# Minibinder replacements against pyrroloquinoline-quinone synthase

The target is pyrroloquinoline-quinone synthase from Actinomycetes, possibly a single domain of it. The site is mostly helical, with hydrophobic patches flanked by charged side chains.

Target sequence: MNGFEAELRAVAEKRYHHLHPFNQRMHAGELTRDELRGWILNRFHYQRHIPVKDAFVLAKLATPELRRMWLRRIQDHDGAAPGEGGIERWLRLGEAAGLERSLLLSGEGVLPGVRLAVDGYVNLCRNGSALEAVAASLTELFAPDLMRTRIAAFERHYQWIDPDGLRYFQVRVSQGRQDSGEALALVLDWARMRADQDKAVAALAYKCDLLWSLLDAVDGAYR

Starting 82-residue minibinder: MEEGLTPEEREARAEHERRVREFVEEMEPRIERIDSPRLVEFVEAVIEFIKENMESALRLAELLYAFVGEILDNKERRERRR

This is the structural model for those sequences.
């Protein structure tokens, strides 16, 4: 592993939200139903904006080959047709947890700290360089393990949620692995100069902080 | 050559910088009440992003102000429960 790749992994290992007390409580079975519902409702705001931030990334990519590769992320979340995709799977998780689909779609109850985190990410992808936007997506390097841990925790501790509602997490294990592998290869190829490497590391750290602050908001409001 | 910005763009940037300074002054006493060094670091990083990105600055500033307010309110609630 080269020194730059090690740097990227190290900053995320220290700052990614797998370490957040809210996630640790979730995985230990310690969330109330209201806390879990609050998280699902608020996290949906992030989920529904993934295609939006990816559209900004897509517009920064110089070749049809890169754009075809990145477009898959939008299709994975928006789906090929109504009733398909990651956004739909999250809505089904919400329903499995007892939330109304229309409530999630309305955006009512989304906390200002959650809106900040999402707008911060979308604007990083909109206003940053292609390198910074793609580097920020490297939080996905750690998401498959988080998803596997989450699935196990839900099956063990939150059996009141129908297992069919967990499909979002199950699908994201492989999708996240593919996405992060592709993104890492681009970042390592593009950031050859120390100054560019520093920008990539900073963008990833900032993205980790946005995800952390999202959970600070949810944890504070529902605890 | 100094053709990076038009006169209108220079004026807009100067006004933006003035607004950011005013916002930072308003935020300073609230930031001082934050217990978490990590959260302070994050708030400062968002302010830096706002300085560099005029297009979304107002919305992000409004959300940051509201977020810090929530953090401080939640801290008071936890302290009262003791």
């Amino acid at each position: 592993m080269n020194g730059f790749e090690a740097e990227l992994r190290a900053v995320a290992e220290k700052r990614y939200h797998h370490l957040h007390p809210f996630n640790q409580r979730m995985h230990a079975g310690e969330l109330t139903r209201d806390e879990l519902r609050g998280w699902i409702l608020n996290r949906f705001h992030y989920q529904r904006h993934i295609p939006v931030k990816d559209a900004f990334v897509l517009a920064k990519l110089a070749t049809p080959e890169l754009r075809r590769m990145w477009l898959r992320r939008i299709q994975d979340h928006d789906g090929a047709a109504p009733g398909e995709g990651g956004i739909e799977r999250w809505l089904r998780l919400g329903e499995a947890a007892g939330l109304e689909r229309s409530l999630l779609l309305s955006g009512e109850g989304v906390l200002p700290g959650v809106r900040l985190a999402v707008d911060g990410y979308v604007n990083l992808c909109r206003n940053g360089s292609a390198l910074e936007a793609v580097a920020a997506s490297l939080t996905e390097l750690f998401a498959p393990d988080l998803m596997r841990t989450r699935i196990a925790a839900f099956e063990r501790h939150y059996q009141w949620i129908d297992p069919d509602g967990l499909r979002y997490f199950q699908v994201r294990v492989s999708q996240g692995r593919q996405d992060s592998g592709e993104a890492l290869a681009l970042v390592l190829d593009w950031a050859r100069m120390r100054a560019d490497q520093d920008k990539a590391v900073a963008a990833l750290a900032y993205k980790c902080d946005l995800l952390w602050s999202l959970l600070d908001a949810v944890d504070g409001a529902y605890r | 050559m100094e053709e990076g910005l038009t006169p209108e763009e220079r004026e807009a940037r100067a006004e933006h910088e003035r607004r950011v300074r005013e916002f930072v002054e308003e935020m300073e006493p609230r930031i001082e009440r934050i217990d978490s060094p990590r959260l302070v670091e994050f708030v400062e990083a968002v302010i830096e992003f706002i300085k560099e990105n005029m297009e979304s600055a107002l919305r992000l500033a409004e959300l940051l102000y509201a977020f810090v307010g929530e953090i401080l309110d939640n801290k008071e609630r936890r302290e009262r429960r003791r």

All structures and outcomes here come from computation, not from an assay. Every replacement is made in the binder, and each mutant is built on the running best, initially the starting design.

## F42Y + E70N

Is the F42Y + E70N mutant predicted to bind worse than the running best?

Result: Yes, far worse. Phe42, in helix 2, lies against the target's Leu116, Asp209, Leu210 and Ser213, while Glu70, in helix 3, meets its Pro112. The mutant cannot be placed reliably, and neither replacement can be singled out.

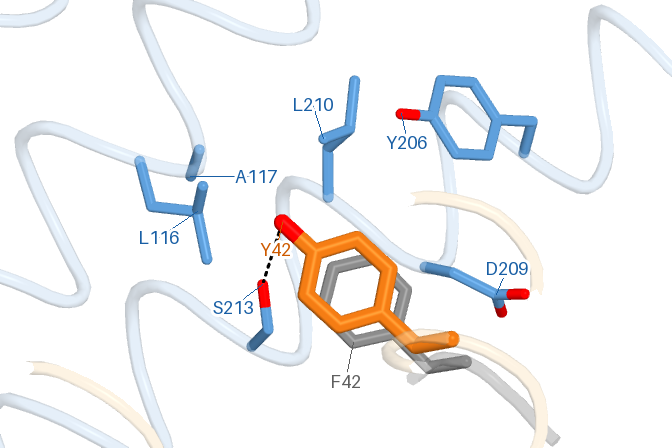
F42Y near the target's Leu116, Asp209, Leu210 and Ser213, with the old side chain gray, the new one orange and target residues blue. Each close-up shows one of several predicted models, with close polar atoms joined by dashes; a bond that most other predictions lack is treated as absent in the text.

## V46I

Does V46I reduce predicted binding?

Result: Yes, sharply. Val46, in helix 2, only grazes the target's Leu116 and Tyr206, yet isoleucine leaves no dependable complex. There may be no room for its extra carbon.

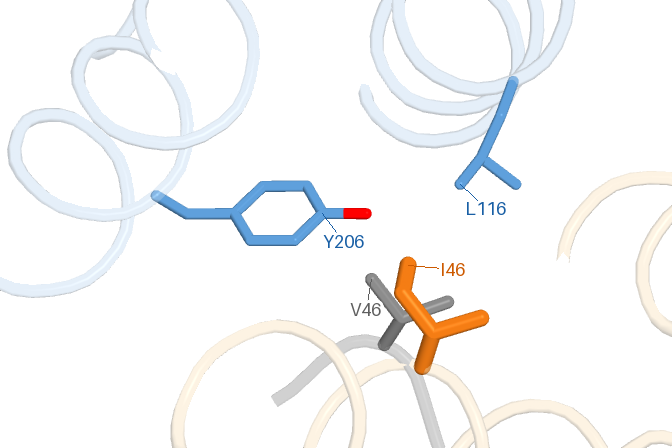
V46I beside the target's Leu116 and Tyr206.

## E28R

Would the E28R mutant be expected to bind better or worse than the running best?

Result: Better, and it becomes the running best. Neither side chain at this helix 1 position keeps contact with the target, so the charge reversal may act indirectly. Elsewhere, the binder's Arg77 gains a hydrogen bond to the backbone of target Gly220, while Arg81 loses one to that of Arg223.

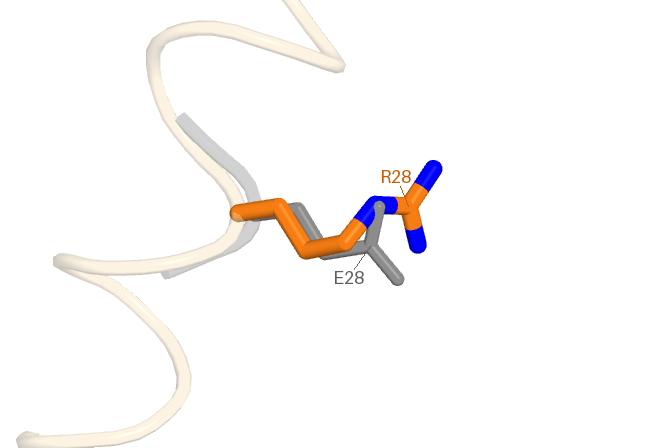
E28R, with no target residue near enough to draw.

## N53Q + R78D

In the computational model, does N53Q + R78D tighten or loosen the complex?

Result: It loosens it greatly, leaving the binder's placement uncertain. In the running best, loop residue Asn53 rests on the target's Asn127, and Arg78, in helix 3, brushes its Asp219 and Gly220. This pair cannot separate the longer amide from the charge reversal.

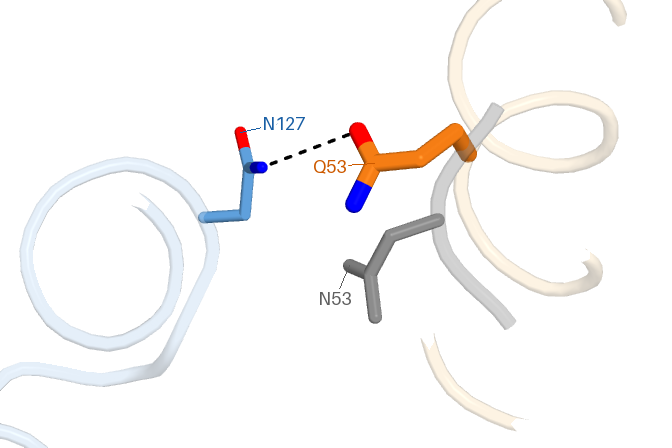
N53Q next to the target's Asn127.

## R38Q

Is the R38Q mutant a weaker predicted binder than the running best?

Result: Yes, much weaker, with no reliable binding mode. Arg38, in helix 2, forms a salt bridge with the target's Asp209, lies against Trp212 and hydrogen-bonds to the backbone of Arg15, despite their like charges. Neutral glutamine cannot form that salt bridge, a likely cause.

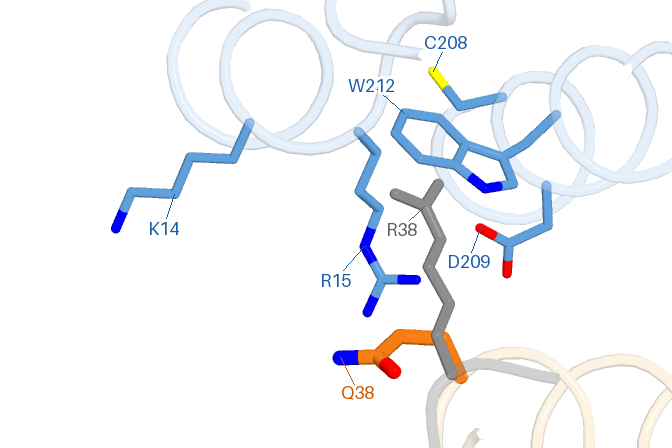
R38Q among the target's Arg15, Asp209 and Trp212.

## L63Y

Does L63Y lower the computed affinity?

Result: Yes, it lowers it. Like leucine, tyrosine at this helix 3 position touches the target's Arg115, Leu116 and Asp119, but the binder's Arg77 loses its hydrogen bond to Gly220. The ring may shift the helix.

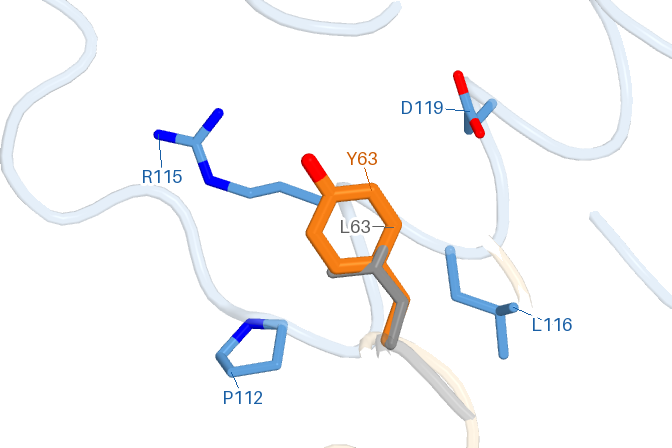
L63Y against the target's Arg115, Leu116 and Asp119.

## L63M

Is the L63M mutant predicted to bind better or worse than the running best?

Result: Far worse. Methionine reaches the same three target residues, so the contacts do not explain the drop. Leucine's compact, branched shape may fit better than either a flexible chain or a ring.

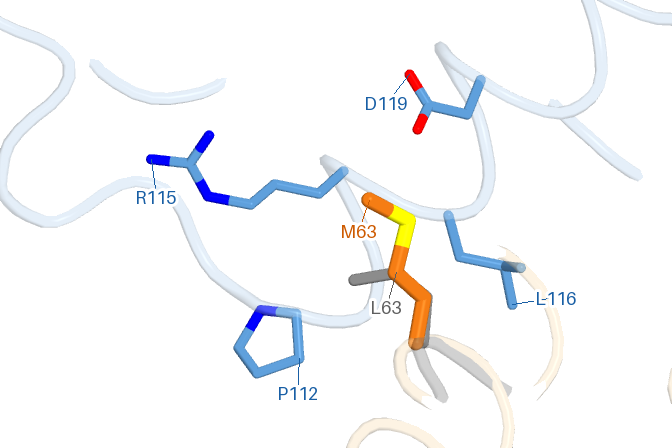
L63M against the target's Arg115, Leu116 and Asp119.

## N53Q

Does N53Q alone tighten or loosen the modelled complex?

Result: It loosens it severely, and no trustworthy arrangement emerges. Glutamine keeps the amide that meets the target's Asn127 but adds a methylene, perhaps disturbing the loop. N53Q thus fails even without R78D, whose own effect remains unknown.

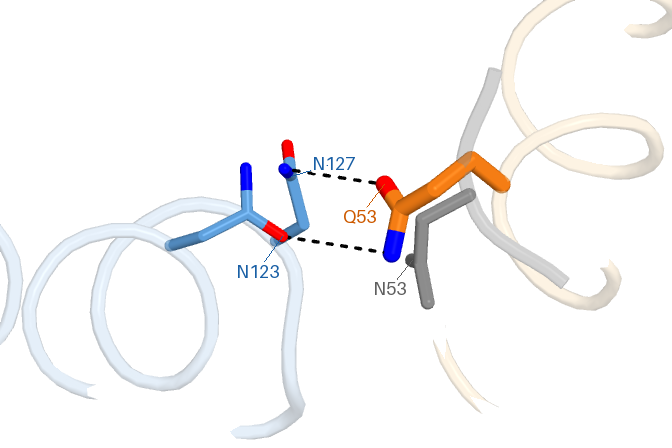
N53Q near the target's Asn123 and Asn127.

## R38Y

Is the R38Y mutant predicted to be worse at binding than the running best?

Result: Yes, far worse, with no dependable placement. A ring could in principle pack against the target's Trp212, but tyrosine, like glutamine, offers Asp209 no positive charge.

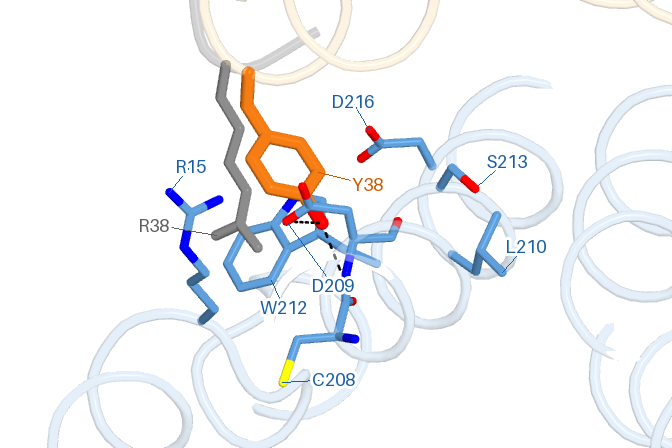
R38Y near the target's Arg15, Asp209 and Trp212.

## F42D + E70Q

Does F42D + E70Q reduce predicted binding?

Result: Yes, drastically, and the complex becomes uncertain. Aspartate would put a negative charge near the target's Asp209 and hydrophobic Leu116 and Leu210, while glutamine removes one beside Pro112. Either could be responsible.

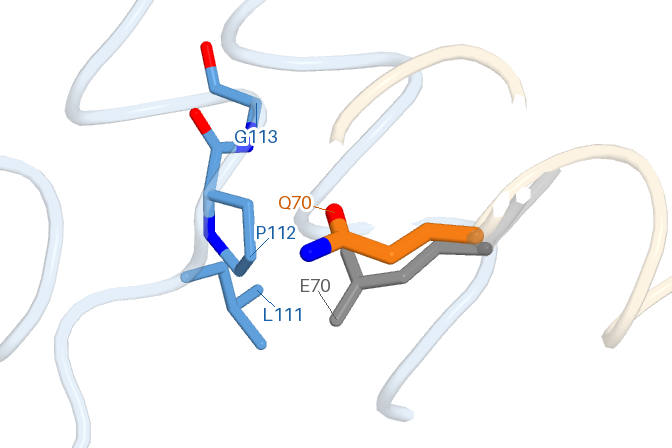
E70Q, overlaid on the earlier design's pose, near the target's Leu111, Pro112 and Gly113.

## R38E + F67Y

Would the R38E + F67Y mutant be expected to bind better or worse?

Result: Much worse, with no credible binding mode. Glutamate would repel the target's Asp209, which fits the other losses at position 38. Tyrosine adds a hydroxyl where Phe67, in helix 3, sits against the target's Gly113, Leu116, Ser213 and Ala217, but its share is unknown.

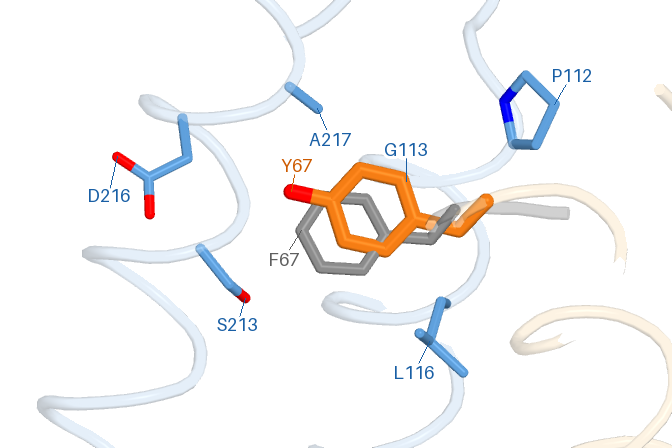
F67Y among the target's Gly113, Leu116, Ser213 and Ala217.

## L39Q + F42G

In the model, does L39Q + F42G tighten or loosen the complex?

Result: It tightens it, and this mutant becomes the running best. In helix 2, Gln39 packs against the target's Asp216, which leucine only skimmed, while Gly42 gives up nearly all of phenylalanine's contacts. The binder's Val46 now rests on Leu116, and its Glu70 hydrogen-bonds to the backbone of Gly113. Packing is lost between binder Arg38, Asn53 and Ile71 and target Arg15, Asn127 and Asp216, respectively.

Removing the ring may let the helices settle differently, and a polar amide suits an aspartate neighbor, but neither replacement is tested alone.

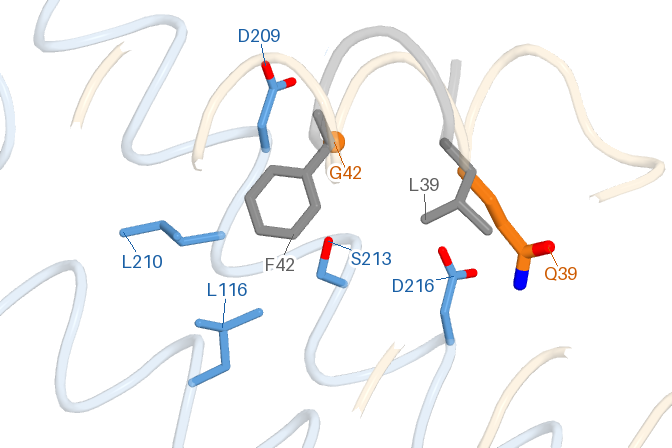
L39Q + F42G facing the target's Leu116, Asp209, Leu210, Ser213 and Asp216.

## L63Y with Gln39 and Gly42 in place

Is the L63Y mutant predicted to bind worse than this running best?

Result: Yes, worse. Tyrosine again retains the target's Arg115, Leu116 and Asp119 as neighbors while a hydrogen bond disappears elsewhere, now from the binder's Glu70 to Gly113. This also suggests a displaced helix 3.

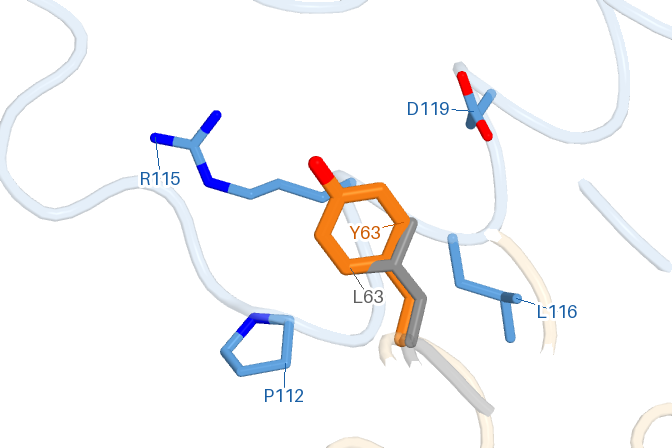
L63Y beside the target's Pro112, Arg115, Leu116 and Asp119.

## F67L

Does F67L reduce the computed affinity?

Result: Yes, greatly. Leucine keeps the target's Gly113 and Leu116 but no longer reaches Ser213 and Ala217, suggesting that the ring bridges the two target helices. The binder's Gln39 also leaves Asp216, and a new hydrogen bond from its Ser56 to Asn127 does not compensate.

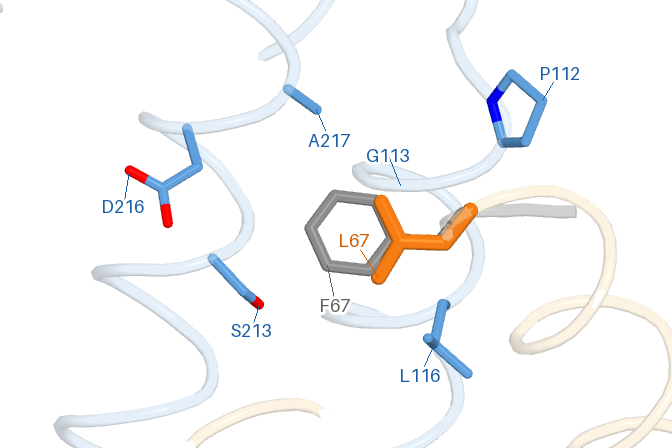
F67L between the target's Gly113, Leu116, Ser213 and Ala217.

## A66I + F67I

Is the A66I + F67I mutant expected to bind better or worse than the running best?

Result: Far worse, and it cannot be placed with confidence. Isoleucine adds bulk where Ala66, in helix 3, meets the target's Pro112, and at position 67 it lacks the ring's reach. The second change echoes F67L, but the effects are not separated.

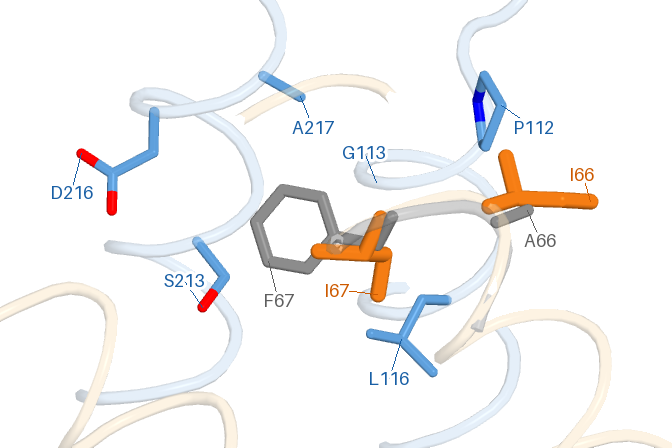
A66I + F67I, overlaid on the earlier design's pose, near the target's Pro112, Leu116, Ser213 and Ala217.

## What the target wants from a binder

The best design carries E28R + L39Q + F42G. Its predicted binding is far better than that of the starting design, and its interface is modelled with confidence.

Final sequence: MEEGLTPEEREARAEHERRVREFVEEMRPRIERIDSPRQVEGVEAVIEFIKENMESALRLAELLYAFVGEILDNKERRERRR

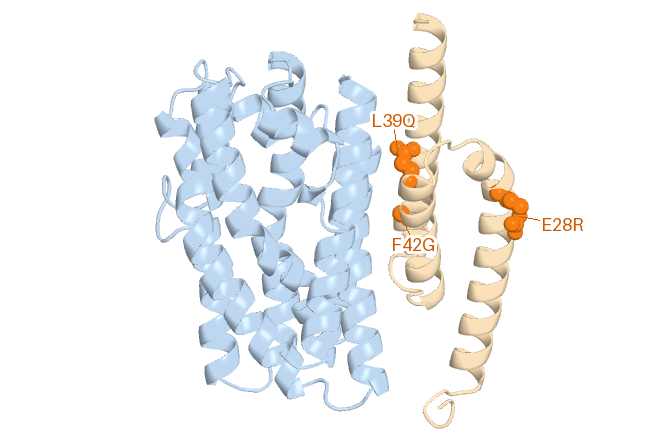
The final complex, with the target pale blue, the binder pale orange and side chains that differ from the start as orange spheres.

The predictions favor a hydrophobic core around the target's Leu116, made of the binder's Val46, Leu63, Leu64 and Phe67. Valine at 46, leucine at 63 and phenylalanine at 67 each beat every alternative tried.

At the edge, they favor a long, positive side chain at 38, facing the target's Asp209, and the short amide of Asn53. The binder's Glu41 and Arg59 add salt bridges to Arg15 and Asp119, though neither is varied. Gln39 and Gly42 are favored as a pair, and Arg28 helps without steady target contact.

The changes to avoid are losing the positive charge at 38, lengthening 46 or 53, reshaping 63 and removing the ring at 67. Even conservative replacements can be costly in these models.